# Varying a nanobody against the tellurite resistance protein TehB

The nanobody in this study covered a patch of TehB from Rhodobacterales made up of loops, a short helix and the edges of nearby strands. Prolines, leucines and phenylalanines lay there among polar and charged residues.

Target sequence: MRPAVPSTLQKYSESPLFDQDTVPDALLRDHNTKAGVWGLIVVSEGALTYLRDAHPAQIVTADAPAVIYPEEPHSVHPKGKVRFKVEFYRLPKEGEAE

Starting nanobody (VHH): QVQLQESGGGLVQAGGSLRLSCAASGNISSDNYMGWYRQAPGKEREFVAGITRRGRSNYADSVKGRFTISRDNAKNTVYLQMNSLKPEDTAVYYCAVFEFSSSGSDFMTEYWGQGTQVTVSS

The predicted pose of the binder on its target:
């Protein structure tokens, strides 16, 4: 079973499409989302390594996306050529509009 | 906090060139990504090109080889050189800045310009 973002959450944003040369430095170091914000690492080509403390390294591919849990420190590291983005999910907030 | 001002749009004949500029003002984190998106009438906004602070760039397949993104970090300004323009490039072009933070705040914040019209006549 693939890991999944809870069905009660809605996608509210996504990052640009990154490759091995355009991944932001912040993603290469331990970072986290704030409370209530989940992420989904979506790889369209190639692979990356997803690291979290006290977890085995996880290889993320198009067939094996990764879930970013709220407030959990993590980092991503390209494995050669890769294309990926991060989708962000939360419960809709009162007054939130585009 | 961050304000974006676009310029350089206009009317051009197919095969022609335009250069878009977008100046960002305010406090921008050191880890940022600047880009251009476009939206044609009745269509969703689509990615065109993006560039990191270090100058690494990425392009949509539809513009690769024709468009070049660049930036001037001293001026916090991003540019899009559009060559060999086609009628299907007609759209409102939006400048965007994405800030990234490794702390416990939002690690990605996005800012958008008002857009500049590019019209390519046949």
């Amino acid at each position: 079973m693939r890991p999944a973002v809870p069905s009660t959450l809605q996608k509210y944003s996504e990052s640009p499409l990154f490759d091995q040369d355009t991944v932001p430095d912040a993603l290469l170091r331990d970072h986290n989302t704030k409370a209530g914000v989940w992420g989904l690492i979506v790889v369209s080509e190639g692979a990356l390594t997803y690291l979290r403390d006290a977890h085995p390294a996880q290889i993320v591919t198009a067939d094996a996306p990764a879930v970013i849990y709220p407030e959990e420190p993590h980092s991503v590291h390209p494995k050669g050529k890769v294309r990926f983005k991060v989708e962000f999910y939360r419960l809709p907030k009162e007054g939130e509009a585009e | 906090q961050v304000q974006l001002q676009e310029s350089g749009g206009g009317l051009v004949q197919a095969g022609g060139s335009l250069r878009l500029s977008c100046a960002a003002s305010g406090n921008i984190s050191s880890d940022n990504y600047m880009g251009w998106y476009r939206q044609a009438p009745g269509k969703e906004r689509e990615f065109v090109a993006g560039i990191t602070r270090r100058g690494r760039s990425n392009y949509a397949d539809s513009v690769k080889g024709r468009f070049t993104i660049s930036r001037d970090n001293a001026k916090n300004t991003v540019y899009l050189q559009m060559n060999s323009l086609k009628p299907e490039d007609t759209a409102v072009y939006y400048c965007a800045v994405f800030e990234f933070s490794s702390s416990g705040s939002d690690f990605m914040t996005e800012y958008w310009g008002q857009g500049t019209q590019v019209t390519v006549s046949s």

All structures and binding outcomes here are predictions, with no experimental measurements behind them. Residues are numbered sequentially along each chain, not by an antibody scheme, and mutations always refer to the nanobody. Each variant was built on the best design so far, the incumbent, and compared with it.

## 1. S103Y

S103, in CDR3, only grazed target N32. Replacing it with tyrosine left predicted affinity about the same, and the starting design stayed. The new ring merely brushed target D30, suggesting that this position offered little surface to bury.

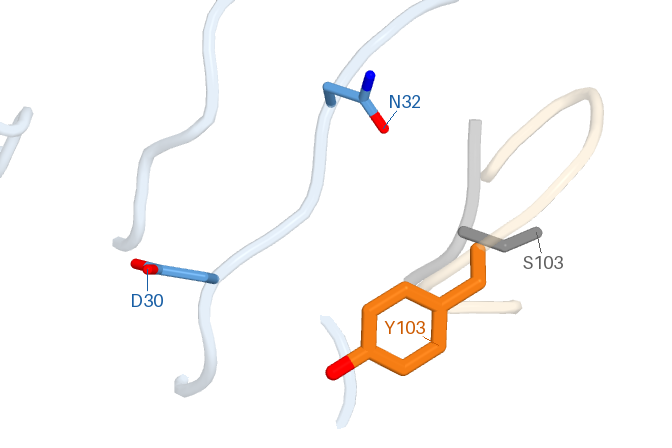
S103Y beside target D30 and N32, with the old side chain gray, the new one orange and target residues blue. Throughout, dashed lines are the polar contacts of just the one model drawn; the description keeps to bonds found in a majority of the models.

## 2. F98W

The ring of F98, in CDR3, rested against target P16. Tryptophan made no appreciable difference to predicted binding and was not kept. It retained the proline contact, while the nanobody's F107 lost touch with target F88. The site apparently tolerated a larger ring without rewarding it.

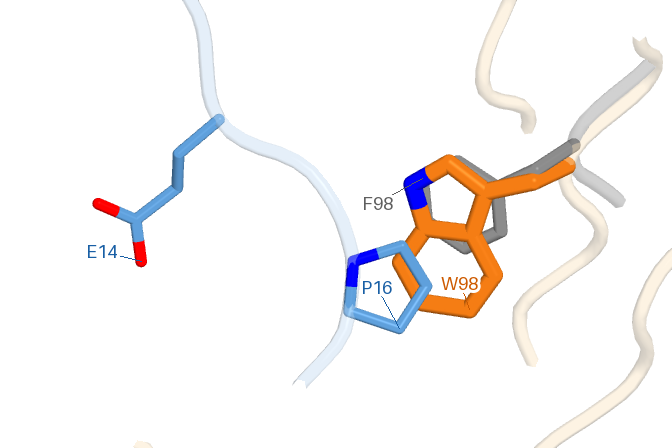
F98W with target E14 and P16.

## 3. F98L

Here the same phenylalanine on target P16 became leucine. This was predicted to impair binding, and the incumbent stood. The complex could not be modelled reliably. Since tryptophan had been tolerated, a flat aromatic face probably suited the proline ring better than a branched side chain did.

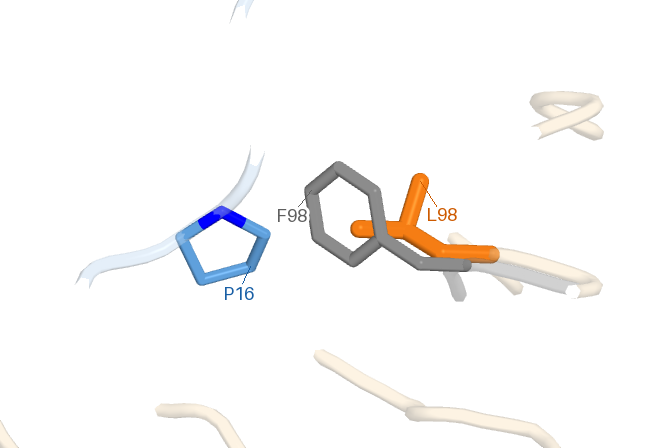
F98L with target P16.

## 4. R54K + F98V + M108F

R54, in CDR2, formed a salt bridge with target D25. In CDR3, F98 lay on target P16, and M108 on target S15 and F88. Predicted affinity was far lower for the triple variant, which was discarded. No dependable binding geometry emerged. Losing the ring at 98 may have contributed, as with leucine, but the three effects could not be separated.

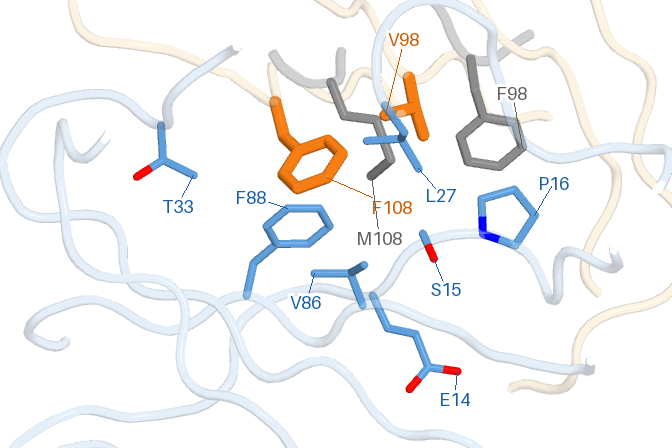
M108F and F98V amid target residues including S15, P16 and F88.

## 5. F100L

F100, in CDR3, nestled against target F18 and P24. Leucine alone was predicted to impair binding severely and was rejected. The nanobody's placement became uncertain. Leucine is also hydrophobic, so the size and flatness of the phenyl ring were probably what mattered between the target's aromatic and proline rings.

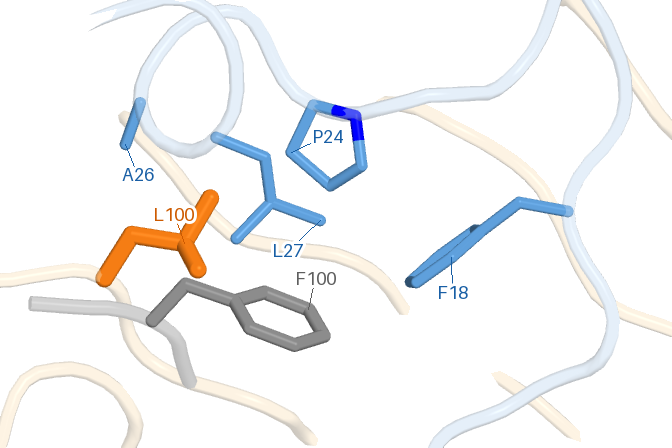
F100L with target F18, P24, A26 and L27.

## 6. F100V + D106E + F107L

Three CDR3 residues changed: F100, which touched target F18 and P24; D106, which paired with the charge of target K34; and F107, which lay against target L27, H31 and F88. The variant was set aside with much lower predicted affinity. Its contacts could not be assigned with confidence. Glutamate preserved the negative charge, so the removal of two rings seemed the likelier cause.

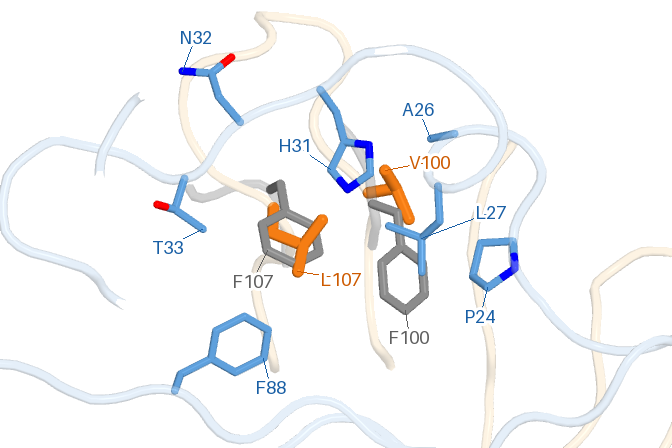
F107L and F100V near target residues including P24, L27, H31 and F88.

## 7. S57T + F98Y + F100L

S57, in CDR2, had only a glancing contact with target T22, whereas F98 covered target P16 and F100 met target F18 and P24. Together the mutations were predicted to impair binding, so the incumbent remained. The model settled on no clear arrangement. F100L might have accounted for the loss, leaving the merits of the other two mutations unknown.

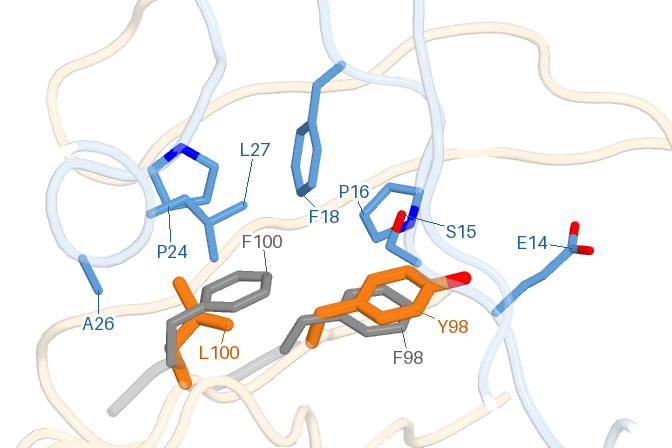
F100L and F98Y near target residues including P16, F18 and P24.

## 8. R53I + F100L + F107S

R53, in CDR2, just reached target D25. F100 sat against target F18 and P24, and F107 against target L27, H31 and F88. Predicted affinity fell sharply, and none of the mutations was kept. There was no trustworthy structure to inspect. F100L was again a suspect, and serine at 107 removed further nonpolar surface.

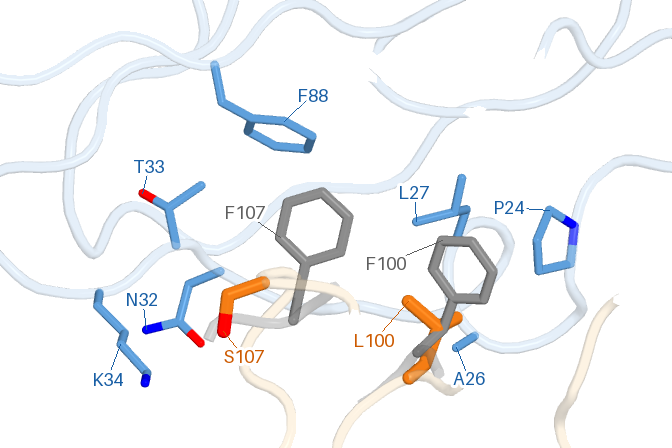
F100L and F107S near target residues including P24, L27 and F88.

## 9. R54S

This mutation replaced the arginine that bridged to target D25. Predicted binding was essentially unchanged, and the incumbent kept its place. S54 made no lasting contact with the target. The salt bridge thus seemed dispensable, as exposed ion pairs often are when water can solvate both partners.

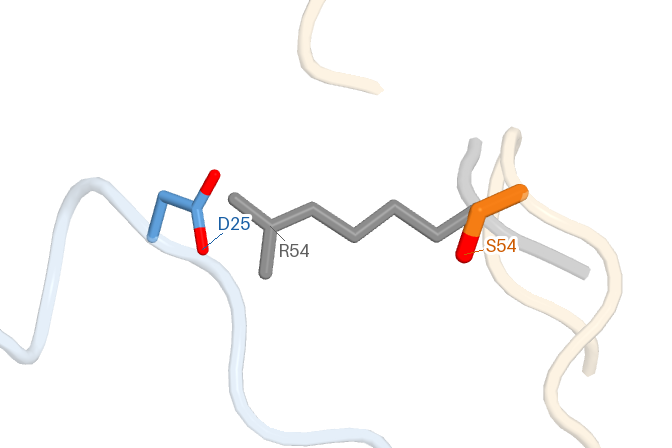
R54S with target D25.

## 10. G104L

G104, in CDR3, skimmed target N32 and K34. With leucine there, predicted affinity held level, and the mutation was not adopted. The added side chain only brushed target N32. Like position 103, this part of the loop seemed to have no pocket within reach.

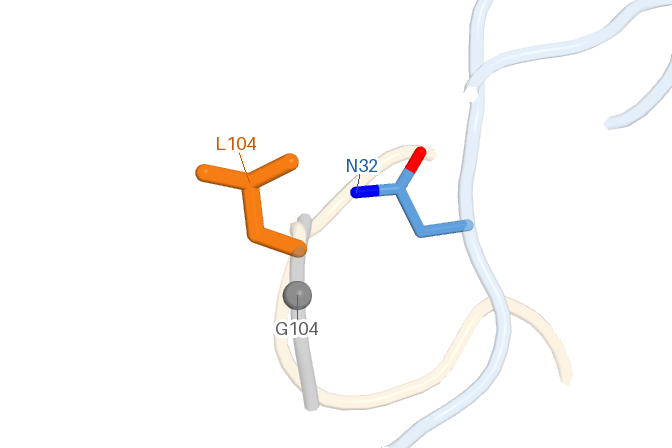
G104L with target N32.

## 11. F107W

F107 occupied the patch formed by target L27, H31 and F88. Tryptophan was predicted to improve binding, and this variant became the incumbent.

W107 kept those contacts and also reached target V86. Its backbone hydrogen-bonded to that of target N32, while nanobody S105 gained a similar bond with target K34. The larger indole probably filled the patch more completely and settled CDR3 against the target's loop.

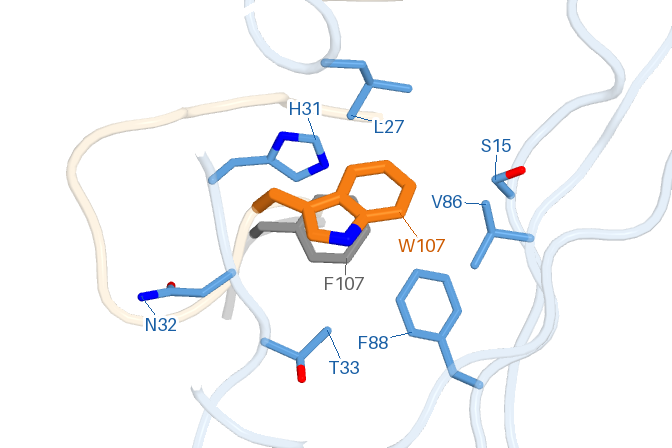
F107W among target residues including L27, H31, N32, V86 and F88.

## 12. R56K

In the new incumbent, R56 of CDR2 touched target D21 and T22 and formed a salt bridge with D21. Lysine gave about the same predicted affinity and was not retained. K56 bridged to both target D19 and D21 and still touched T22. Either positive side chain apparently suited this acidic loop, and the additional ion pair brought no evident benefit.

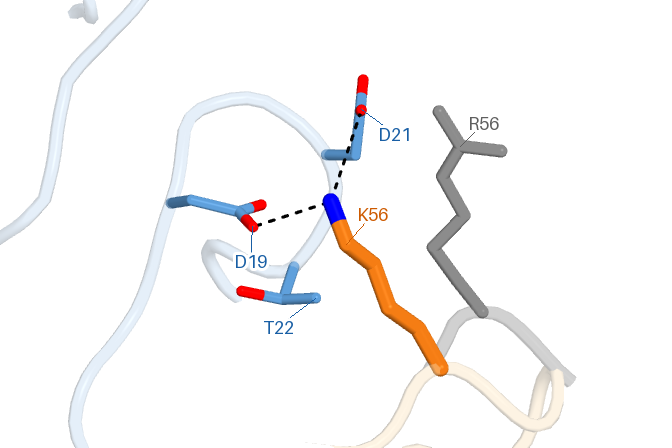
R56K with target D19, D21 and T22.

## 13. W107S

W107 lay against target L27, H31, V86 and F88, with a backbone bond to target N32. Predicted affinity was lower with serine, so tryptophan stayed. S107 had no persistent contact, and nanobody S102 lost its packing against target A26. Even the backbone bond vanished, suggesting that the large side chain had held the loop in position.

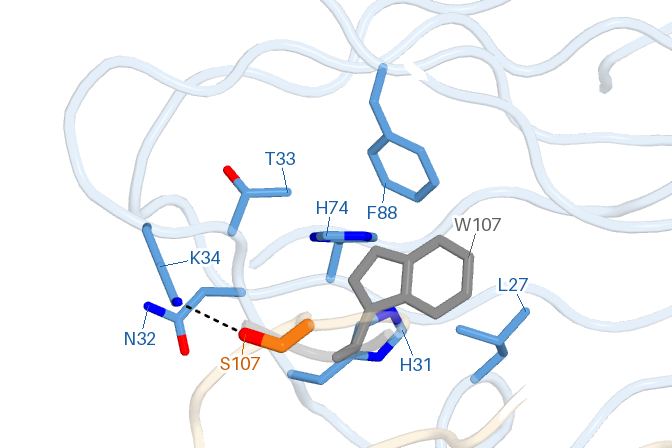
W107S near target residues including L27, H31, N32 and F88.

## 14. S102A

S102, in CDR3, touched target A26 and hydrogen-bonded to target R29. Alanine had a neutral effect on predicted binding, and the incumbent was unchanged. A102 kept the contact with A26 but lacked the hydroxyl for the hydrogen bond, which evidently had contributed little.

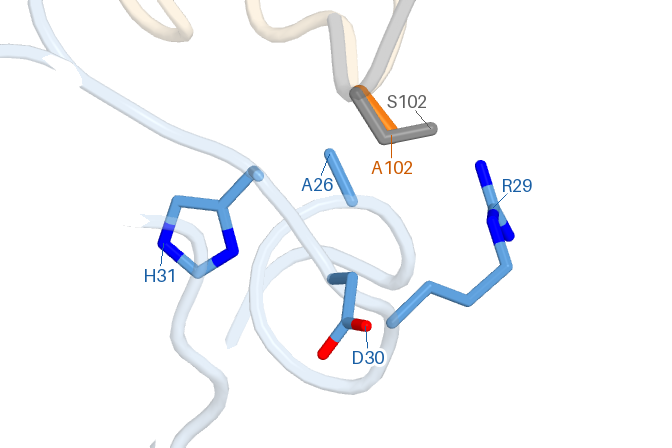
S102A with target A26, R29, D30 and H31.

## 15. Y33W + F100Y + S101N

Y33, in CDR1, rested on target P16. F100 now contacted target P16, F18 and P24, and its neighbor S101 lightly touched target A26 and H31. The combination was predicted to impair binding greatly and was dropped. No convincing complex was obtained. All three side chains had grown, so crowding was plausible, as was a cost for burying the hydroxyl of Y100.

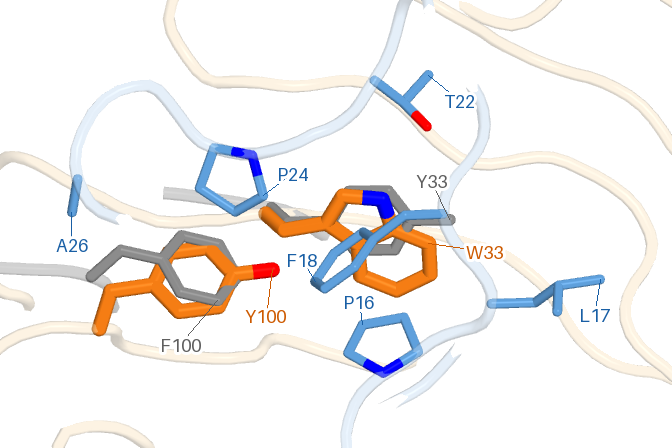
F100Y and Y33W near target residues including P16, F18 and P24.

## 16. E99L + S102A + D106N

Within CDR3, E99 had no stable target contact, S102 met target A26 and R29, and D106 lay against target K34. Predicted affinity was higher, and all three mutations entered the incumbent.

L99 still made no steady contact, A102 stayed on target A26, and N106 only grazed target Y12, N32, T33 and K34. Nanobody S105 gained packing against target K34, while nanobody D31 lost a hydrogen bond to the backbone of target A26. These shifts did not clearly explain the gain. S102A alone had been neutral, so removing one or both negative charges may have helped, perhaps by changing the loop's preferred shape.

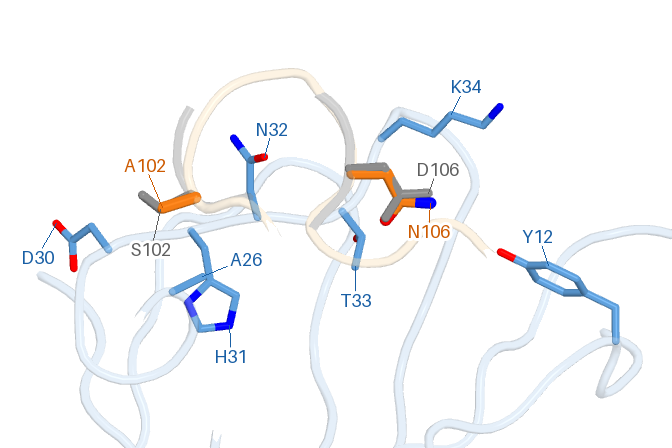
S102A and D106N near target residues including A26, N32 and K34.

## 17. Y33I + R53S + R56K

Y33 touched target P16, and R53 had no regular partner on the target. R56 formed salt bridges with target D19 and D21 and lay against target T22. This set was predicted to improve binding and was carried forward whole.

I33 contacted both target P16 and F18. S53 remained unengaged, and K56 simply leaned on target D21. The nanobody's framework residue F47 now reached target P16, and its D31 gained contact with target P24 and recovered the bond to target A26, although S105 lost its packing on target K34. A smaller residue at 33 may have allowed a closer approach, but the gain belonged to the three mutations together.

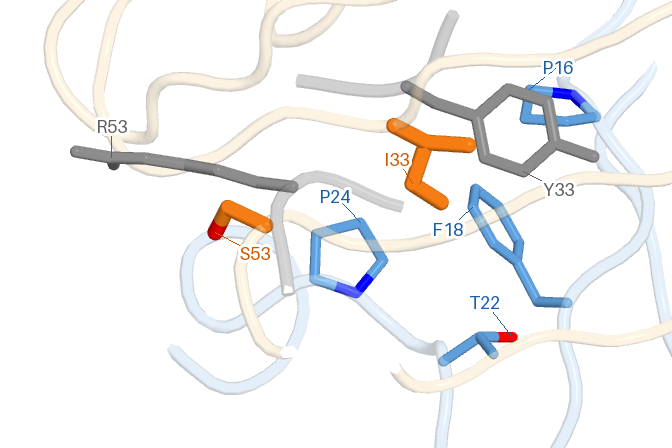
Y33I and R53S with target P16, F18, T22 and P24.

## 18. N106S + W107L + M108L

N106 loosely bordered target Y12 and N32 through K34. W107 covered target L27, H31, V86 and F88, and M108 touched target S15 and F88. Predicted affinity was far lower after these substitutions, and the incumbent held.

L108 preserved the methionine's contacts, but S106 had no steady partner and L107 only grazed target N32. Nanobody D31, A102 and S105 also lost contacts, though N58 gained one with target T22. Loss of the indole was the likeliest cause, in keeping with W107S.

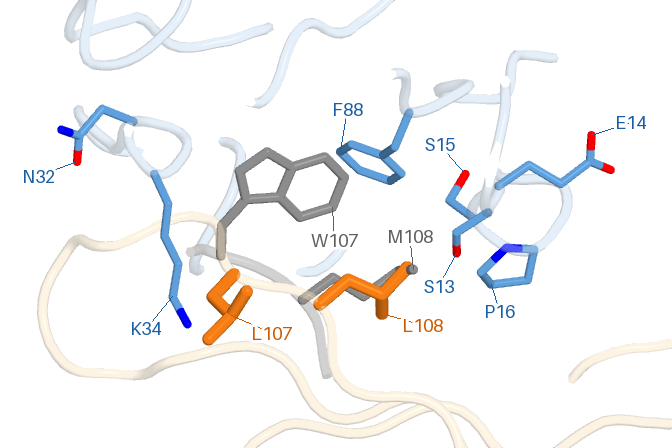
W107L and M108L near target residues including S15, N32, K34 and F88.

## 19. I33F

I33 fitted against target P16 and F18. Phenylalanine was predicted to impair binding, so isoleucine was retained. F33 touched only P16. Nanobody F47 lost its contacts with target P16 and L17, and N58 lost its hydrogen bond to target T22. The ring probably held this face of the nanobody away from the target, consistent with the earlier gain when tyrosine was replaced.

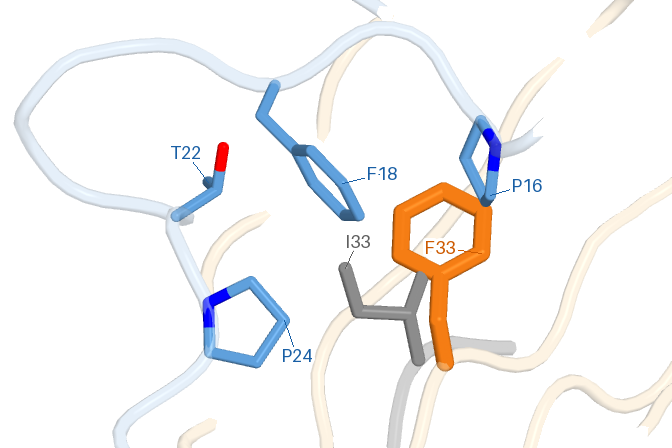
I33F with target P16, F18, T22 and P24.

## The resulting design

The best design overall was variant 17, carrying Y33I + R53S + R56K + E99L + S102A + D106N + F107W. Its predicted affinity was far higher than the starting nanobody's, and its interface was modelled with confidence.

Final sequence: QVQLQESGGGLVQAGGSLRLSCAASGNISSDNIMGWYRQAPGKEREFVAGITSRGKSNYADSVKGRFTISRDNAKNTVYLQMNSLKPEDTAVYYCAVFLFSASGSNWMTEYWGQGTQVTVSS

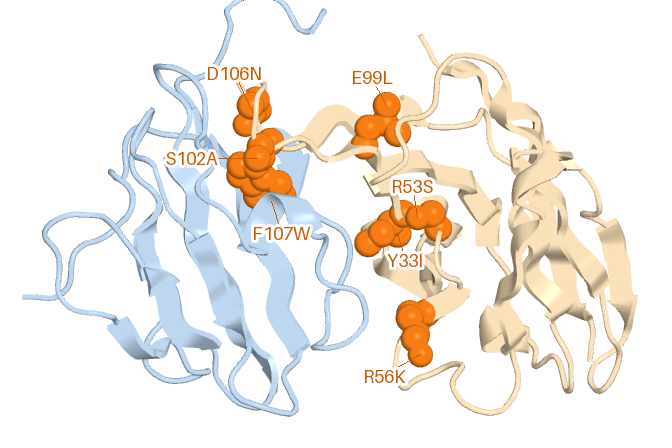
The whole final complex, with the target pale blue, the nanobody pale orange and side chains that differ from the start as orange spheres.

## What TehB wants from a binder

The predictions favored close nonpolar packing on two patches. At target P16, F18 and P24, they favored phenylalanine at nanobody position 100, an aromatic ring at 98, and a compact isoleucine at 33 with framework F47 alongside. At target L27, H31, V86 and F88, they favored tryptophan at 107, accompanied by backbone hydrogen bonds from CDR3 to target N32 and K34.

The polar rim was more forgiving. The salt bridge from nanobody 54 and the hydrogen bond from 102 could each be lost without a predicted penalty, lysine and arginine were interchangeable at 56, and bulk at 103 or 104 added nothing. Uncharged residues at 53, 99 and 106 were favored only as parts of combinations.

The predictions argued most clearly against swapping the rings at 98 or 100 for leucine, shrinking the side chain at 107, or putting an aromatic ring back at 33.